User: An arginine in a loop of TonB, the energy transducer from Pseudacidovorax, nestles among tyrosine and isoleucine side chains of an 88-residue minibinder. What else makes up their interface?

The target is: MKKLPAFLTLCFIFATGCATQHDTSKPTVIRSTPCPVAYPAEARANRWEGSALVSVLVESDGSVSEALIARSSGYEPLDQEALRLAKCMRYKPASDHGASRAAWMELPFKFLLAR

The starting binder is: MKKLKSFQIYVPSKDDDDDDYDYYLLEYYEDDDGTYIELYYYNDDGEYIIAKPYVKDYEDIYDAIKDLLSDKYDEFIVNEGFDIEEEE

Folding the sequences together gives this model.
């Protein structure tokens, strides 16, 4: 693997031809969040499954100031649960030259039943 | 071998009062014999440990999830393709 692949976006954004510095990173999810994960009862009873795409605005302090459904699962209970989960999760903010900054992140959630 | 993509699998706790959930990582790889899957469990020490190594014959990730985990779990919430970091 190449030493500089994750950082092509940095070079493109600033339109520089210089040697890269790894000075911008995207937001990431922090696993240690005590966020309950539940399949919505109405969806389980009706055997609904689906995928929702949630966009979250992760602030420079890691908090979520906005969350919206970018693509609906087709079932409101699944979409609402995806929004709740996205806002309950913890995030490490984006950074730019060592400074945290606000940035959007997309979170695809697939709701799947075993049988 | 070459990693193609990864999926994070959240599984609800068996106890409704519990705020924790089980977390798995499913990764597709490619070697000289084609694609295969490795399934990892994320333990309380913050380590991915192998739960199922070198799983073949799945083209559909959701079929793989059901086959590998449905004996233990009834429902899943799956996230595709974003990084998860340890709290530090």
């Amino acid at each position: 693997m190449k030493k500089l692949p994750a950082f092509l976006t940095l070079c493109f954004i600033f339109a520089t031809g210089c040697a890269t510095q790894h000075d911008t990173s995207k937001p990431t999810v922090i696993r240690s969040t005590p966020c309950p994960v539940a399949y919505p009862a109405e969806a389980r009873a009706n055997r609904w499954e689906g995928s929702a795409l949630v966009s979250v605005l992760v602030e420079s302090d890691g908090s979520v100031s906005e969350a919206l459904i970018a693509r609906s699962s087709g079932y409101e209970p699944l979409d609402q649960e995806a929004l709740r989960l996205a806002k309950c999760m913890r995030y490490k903010p984006a950074s730019d030259h060592g400074a945290s900054r606000a940035a959007w992140m997309e979170l695809p959630f697939k709701f799947l039943l075993a049988r | 071998m070459k990693k193609l993509k990864s999926f994070q699998i959240y599984v609800p706790s068996k106890d409704d009062d519990d705020d924790d959930y089980d977390y798995y990582l499913l990764e597709y790889y490619e070697d000289d014999d084609g694609t295969y899957i490795e399934l990892y469990y994320y333990n309380d020490d913050g380590e991915y440990i192998i739960a199922k190594p070198y799983v073949k014959d799945y083209e559909d990730i959701y079929d793989a999830i059901k086959d590998l985990l449905s004996d233990k779990y009834d429902e899943f919430i799956v996230n595709e393709g974003f990084d998860i970091e340890e709290e530090e």

Advisor: Everything here about binding is deduced from computed structures, with nothing measured. That arginine is target R31. Binder strand 6 pairs with the backbone at target V29 and R31, while strand 5 runs along target P108 to A114, with helix 1 beside it. This design is the first incumbent, the best so far against which each mutant is compared.

User: What does S70K+E86Q do? Binder S70 grazes target A114, and E86 has no lasting contact.

Advisor: Predicted binding is essentially unchanged, so the incumbent stays. K70 has no regular partner and Q86 only brushes target R31, suggesting both are peripheral here.

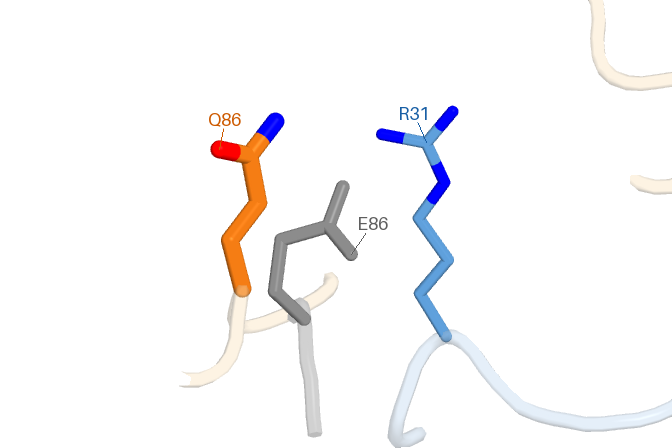
E86Q beside target R31, with the old side chain gray, the new one orange and target residues blue. Only one of the repeated predictions is pictured each time, with dashes for its possible hydrogen bonds; some don't hold up in repeat predictions, and the text doesn't count them.

User: And F76V? This strand 5 phenylalanine lies against target L112 and A114.

Advisor: Predicted affinity decreases sharply. Valine keeps the backbone hydrogen bond to target L112 but loses the ring's packing, so strand pairing alone seems insufficient.

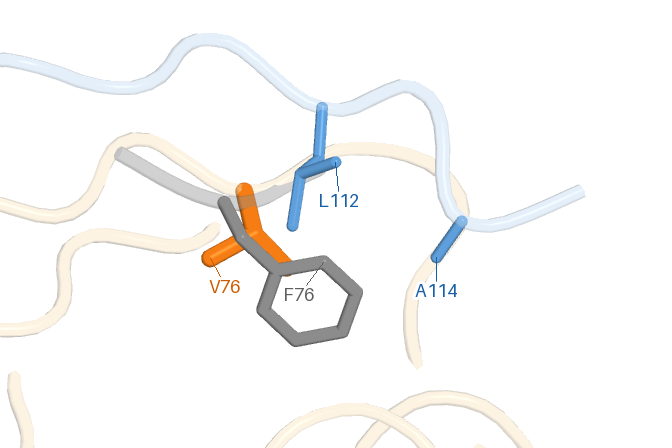
F76V with target L112 and A114.

User: What about K5G+I37T+N43D+E75G? Only E75 engages the target, resting on its Y39 and forming a salt bridge with its R44.

Advisor: The calculation finds little difference, and the mutant is not kept. G75 gives up those interactions, while binder D63 gains a salt bridge to target R115. The glutamate may be dispensable, or its loss offset.

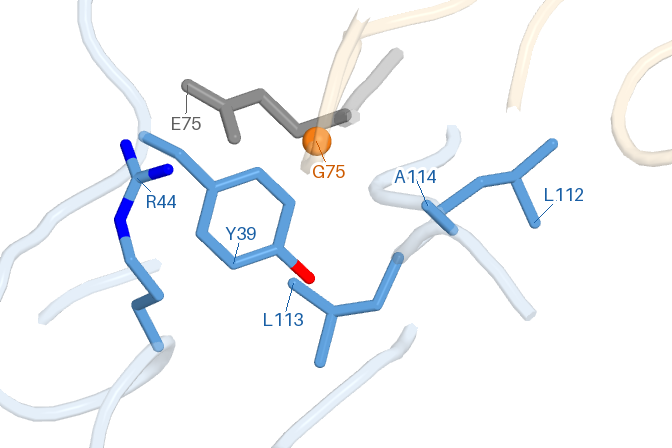
E75G with target Y39, R44 and L112 to A114.

User: How does Y62F+E75L+E85D fare? Y62 contacts target K110 and L112, and E75 target Y39 and R44. E85, in strand 6, touches target T28 and pairs with its K92.

Advisor: It is expected to hurt. F62 keeps its contacts, L75 packs without a salt bridge, and the shorter D85 still reaches target K92 but not T28. No single substitution can be blamed.

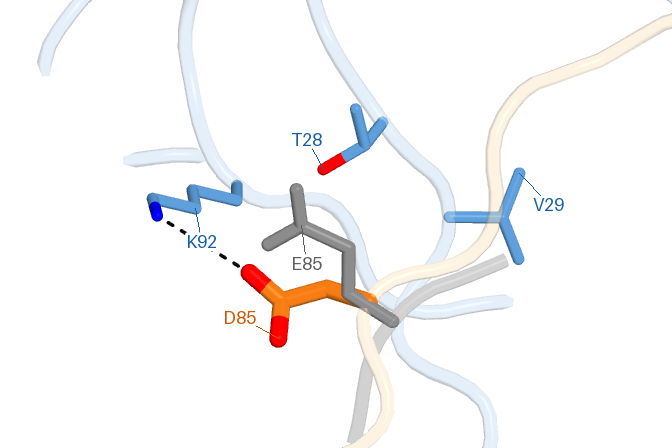
E85D with target T28, V29 and K92.

User: And D19K+F76Y? D19 skims target P34, and F76 covers target L112 and A114.

Advisor: Predicted binding is reduced. K19 makes no lasting contact, Y76 misses target A114, and the binder shifts, breaking the backbone bond between its E85 and target V29. The added hydroxyl may suit this nonpolar patch poorly, though D19K could contribute.

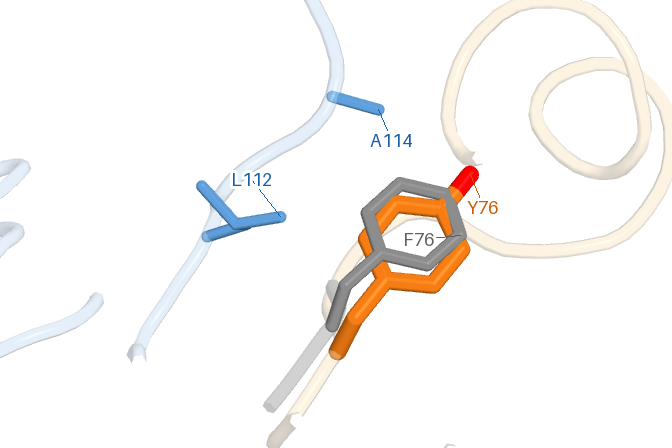
F76Y with target L112 and A114.

User: What happens with Y42F+I77R? Y42 leans on target R31, and I77 sits among target V37, L85, F109 and F111.

Advisor: The calculation disfavors it. F42 lets go of the arginine, and R77 retains only target L85 and F111. A charge among hydrophobic residues is probably costly, but the missing tyrosine hydroxyl may also matter.

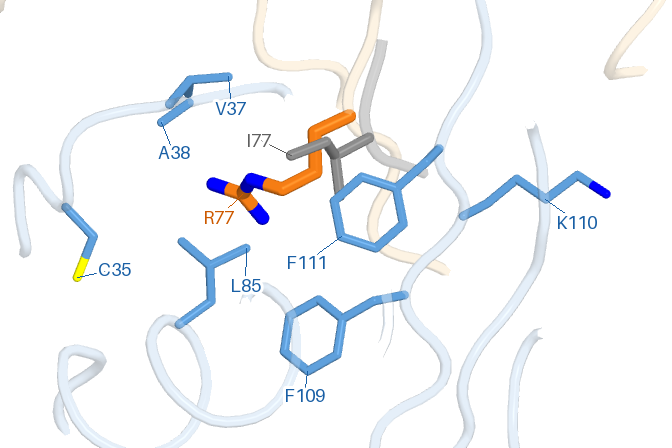
I77R with target V37, L85, F109 and F111.

User: What about P12F? This strand 1 proline only just reaches target V37.

Advisor: Predicted affinity increases, making this the new incumbent. F12 spreads across target V37, A38 and Y39, and binder Y21 gains a hydrogen bond to the backbone of target C35. The ring likely buries surface that proline leaves open.

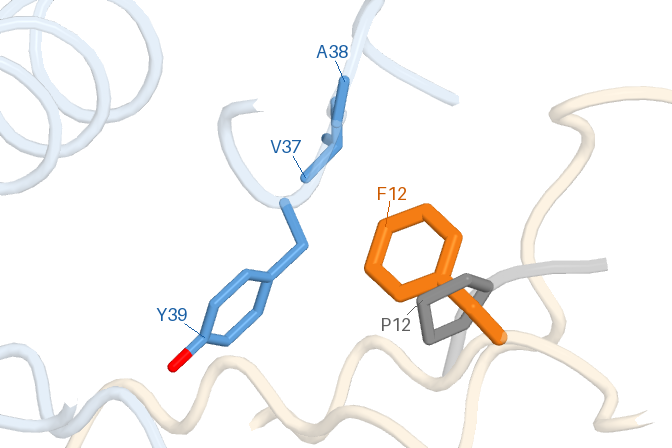
P12F with target V37, A38 and Y39, the old binder laid onto the new pose.

User: And I77A+E86I? I77 now contacts target Y39 and F111, and E86 forms a salt bridge with target R31.

Advisor: Predicted binding is greatly reduced. No reliable complex emerges, so the new contacts are unknown. Losing hydrophobic bulk and a charge pair together is a plausible cause.

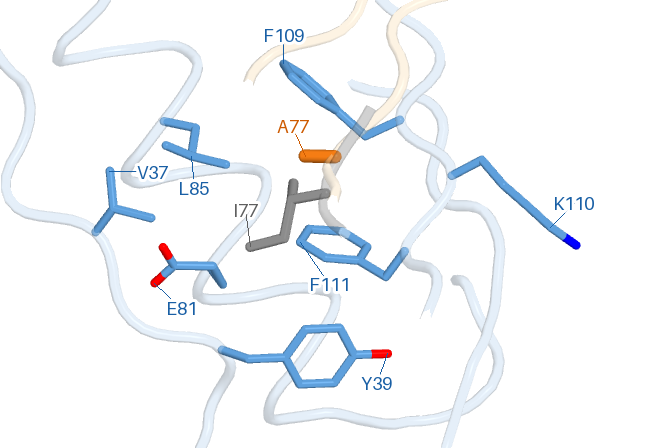
I77A with target V37, Y39, L85, F109 and F111.

User: How about Y23E? This strand 2 tyrosine rests against target R31.

Advisor: The substitution is disfavored by the calculation. E23 only grazes target R31, S32 and T33, although binder Y42 gains a hydrogen bond to the arginine. In this setting, glutamate apparently surrenders the ring's packing without earning a salt bridge.

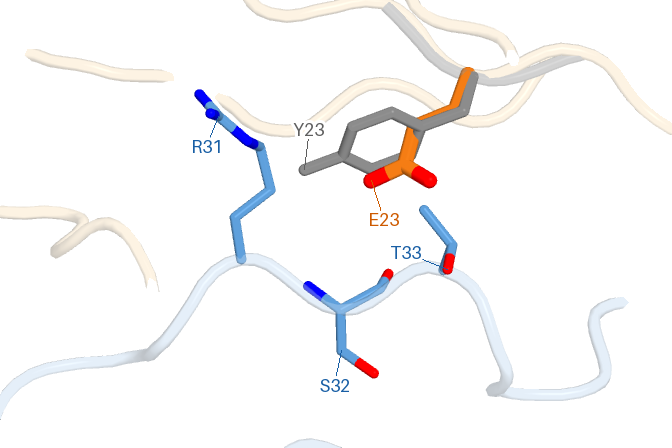
Y23E with target R31, S32 and T33.

User: What does F76M+N79L+E80D do? F76 covers target L112 and A114, N79 touches target F109, and both N79 and E80 hydrogen-bond to the backbone of target P108.

Advisor: Predicted affinity decreases. L79 reaches target M89, L107 and F109, and D80 keeps its backbone bond, but M76 loses the ring's packing. That echoes F76V and may outweigh any gain nearby.

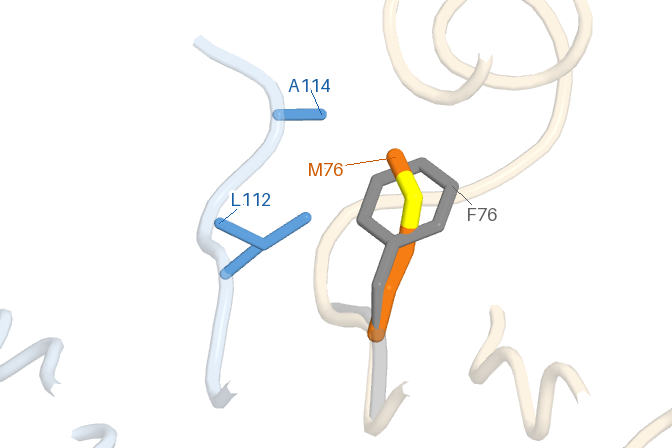
F76M with target L112 and A114.

User: And E47K+N79I+G81A? Of these, only N79 meets the target, at its P108 and F109.

Advisor: Predicted binding is improved, and all three carry forward. I79 trades a hydrogen bond for packing against target M89 while keeping F109, A81 brushes target V29 and L107, and K47 stays clear. A better match to this hydrophobic surface is the likely reason, though no substitution is isolated.

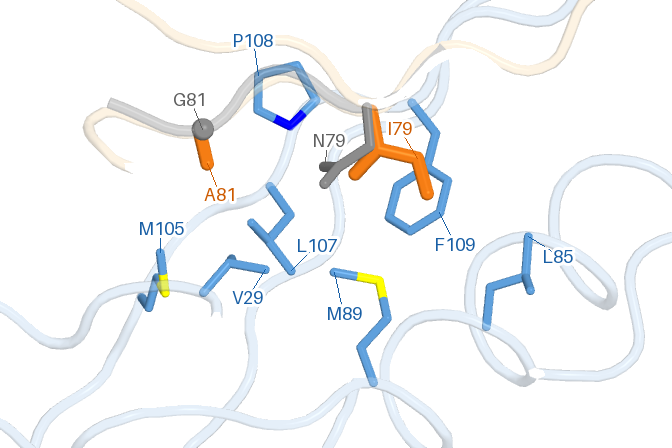
N79I and G81A with target V29, M89, L107 and F109.

User: What about D74S+F76D+E85R+E87L? D74 and F76 pair with the backbone of target A114 and L112, respectively. E85 bonds to target T28, V29, R31 and K92, and E87 lies along target I30 to S32.

Advisor: It is expected to hurt badly. The binder cannot be placed with confidence, leaving only chemistry as a guide: D76 would put charge on a nonpolar patch, and R85 could repel target K92.

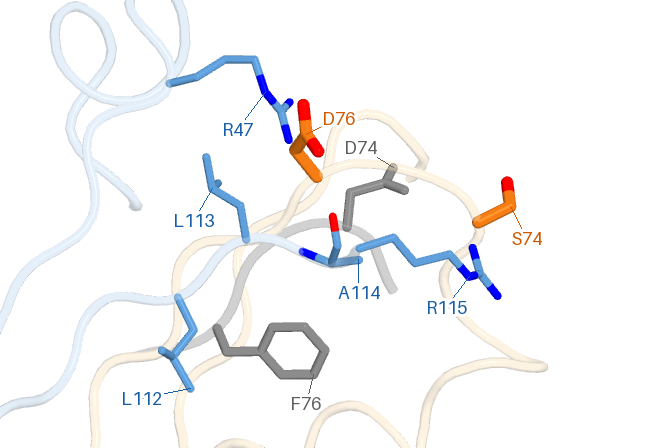
F76D and D74S with target R47 and L112 to R115, the mutant laid onto the earlier design's pose.

User: And Y42K+Y62S+K66D+D74G? Y42 touches target R31, Y62 and K66 flank target L112, and D74 pairs with target A114.

Advisor: Predicted affinity stays about level, so the incumbent remains. K42 sits near the like charge of target R31, S62 keeps target L112 but loses K110, D66 skims target R115, and G74 preserves the backbone bond. New packing by binder L25 on target R31 and binder I61 on target K110 may compensate.

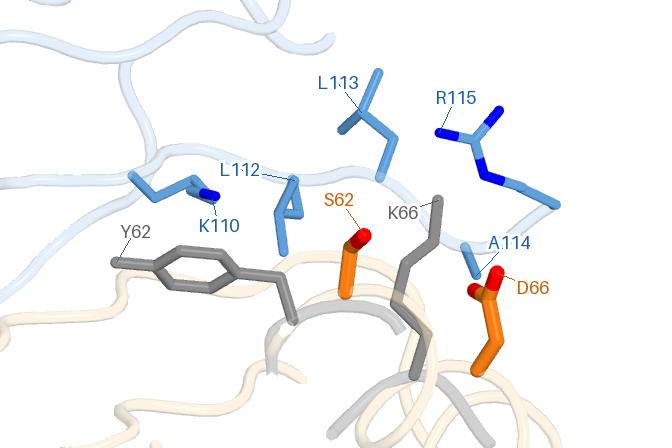
K66D and Y62S with target K110 and L112 to R115.

User: How does D16P+T35K+E75A+D83E fare? D16 and T35 have no regular partners, and D83 grazes target T28 and V29. E75 contacts target Y39 and L113 and forms a salt bridge with its R44.

Advisor: The calculation favors it, and it becomes the incumbent. A75 still rests on target Y39 and R44, while the other substitutions leave their contacts as they are. Binder D74 now forms salt bridges with target R44 and R47, and binder S13 gains a backbone hydrogen bond to that R44. Alanine may free the arginine for these partners, but the credit belongs to the whole set.

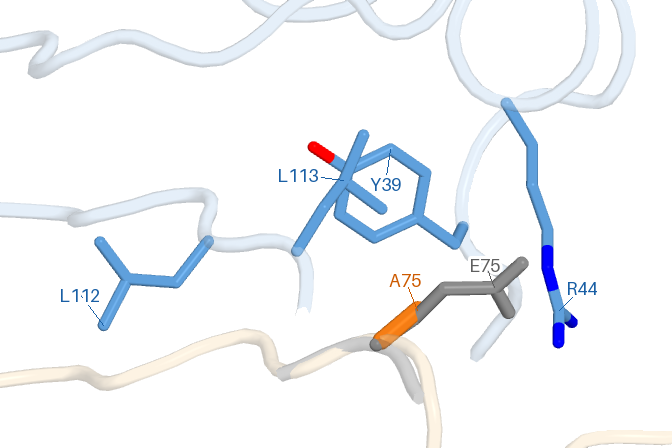
E75A with target Y39, R44, L112 and L113.

User: What about Y23H+D74L+V78I+I84V? Y23 touches target R31, D74 holds those salt bridges, V78 pairs with target K110, and I84 contacts target V29 and R31.

Advisor: Predicted binding is reduced. H23 and I78 keep their contacts, but L74 cannot pair with the arginines' charges, and V84 loses target V29. Either loss could explain the result.

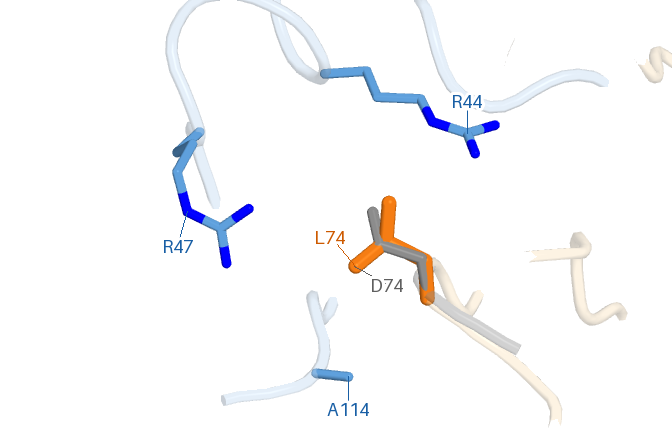
D74L with target R44, R47 and A114.

User: And E80L+E87L? E80 pairs with the backbone of target P108, while E87 touches target I30 and forms a salt bridge with its R90.

Advisor: This pair is expected to hurt. L80 settles on target F109 and L87 on target I30 and S32, but both polar links disappear. The binder also shifts, pulling its Y23 and Y42 off target R31. The glutamates probably help keep it aligned.

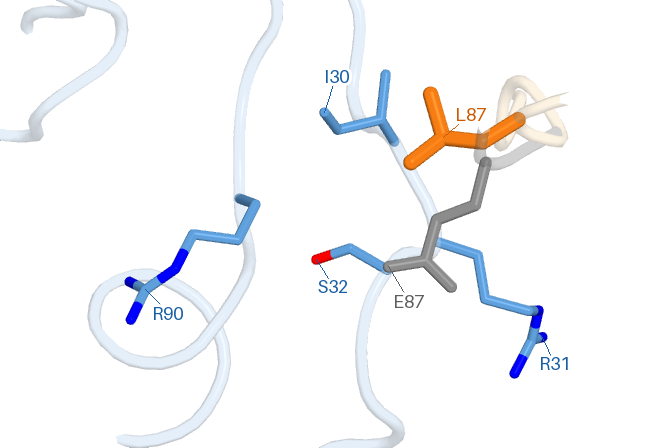
E87L with target I30, R31, S32 and R90.

User: What does Y23E+K66L do? Y23 rests on target R31. K66 touches target L112 and bonds to the L113 backbone, close to the positive charge of target R115.

Advisor: Predicted affinity increases, and both substitutions are kept. E23 now forms a salt bridge with target R31 and a hydrogen bond to its T33, and binder Y42 also bonds to the arginine. L66 stays on target L112, plausibly relieving charge repulsion. Since Y23E alone is disfavored in an earlier incumbent, the gain may come from K66L, the changed background, or both.

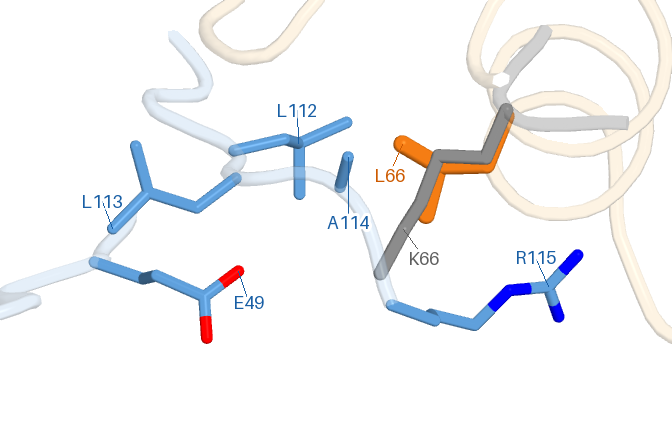
K66L with target E49 and L112 to R115.

User: Which design is best overall?

Advisor: The one carrying P12F+D16P+Y23E+T35K+E47K+K66L+E75A+N79I+G81A+D83E. Its predicted binding is greatly improved over the start, and its interface is modelled with confidence.

Its sequence is: MKKLKSFQIYVFSKDPDDDDYDEYLLEYYEDDDGKYIELYYYNDDGKYIIAKPYVKDYEDIYDAILDLLSDKYDAFIVIEAFEIEEEE

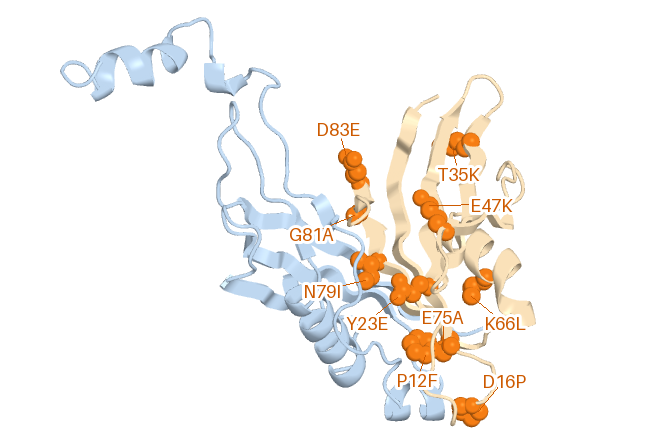
The final complex, with the target pale blue, the binder pale orange and side chains that differ from the start as orange spheres.

User: What does this target want from a binder?

Advisor: The predictions favor backbone pairing through binder strands 5 and 6, reinforced by hydrophobic side chains. The clearest cases are F76 over target L112 and A114, and F12 over target V37 to Y39. Combined substitutions also support I77 against target F111, I79 against target M89 and F109, and L66 on target L112, with a small residue accepted at binder position 75.

Around that core, they favor acids facing basic residues: D74 at target R44 and R47, E85 at target K92, and E87 at target R90. Target R31 takes binder Y42 and E86, and E23 where it can form a salt bridge.

They argue against replacing binder F76, even with tyrosine. With less certainty, because those mutants carry other changes, they also disfavor shrinking or charging binder I77 and swapping its acids at 74, 80 and 87 for leucine.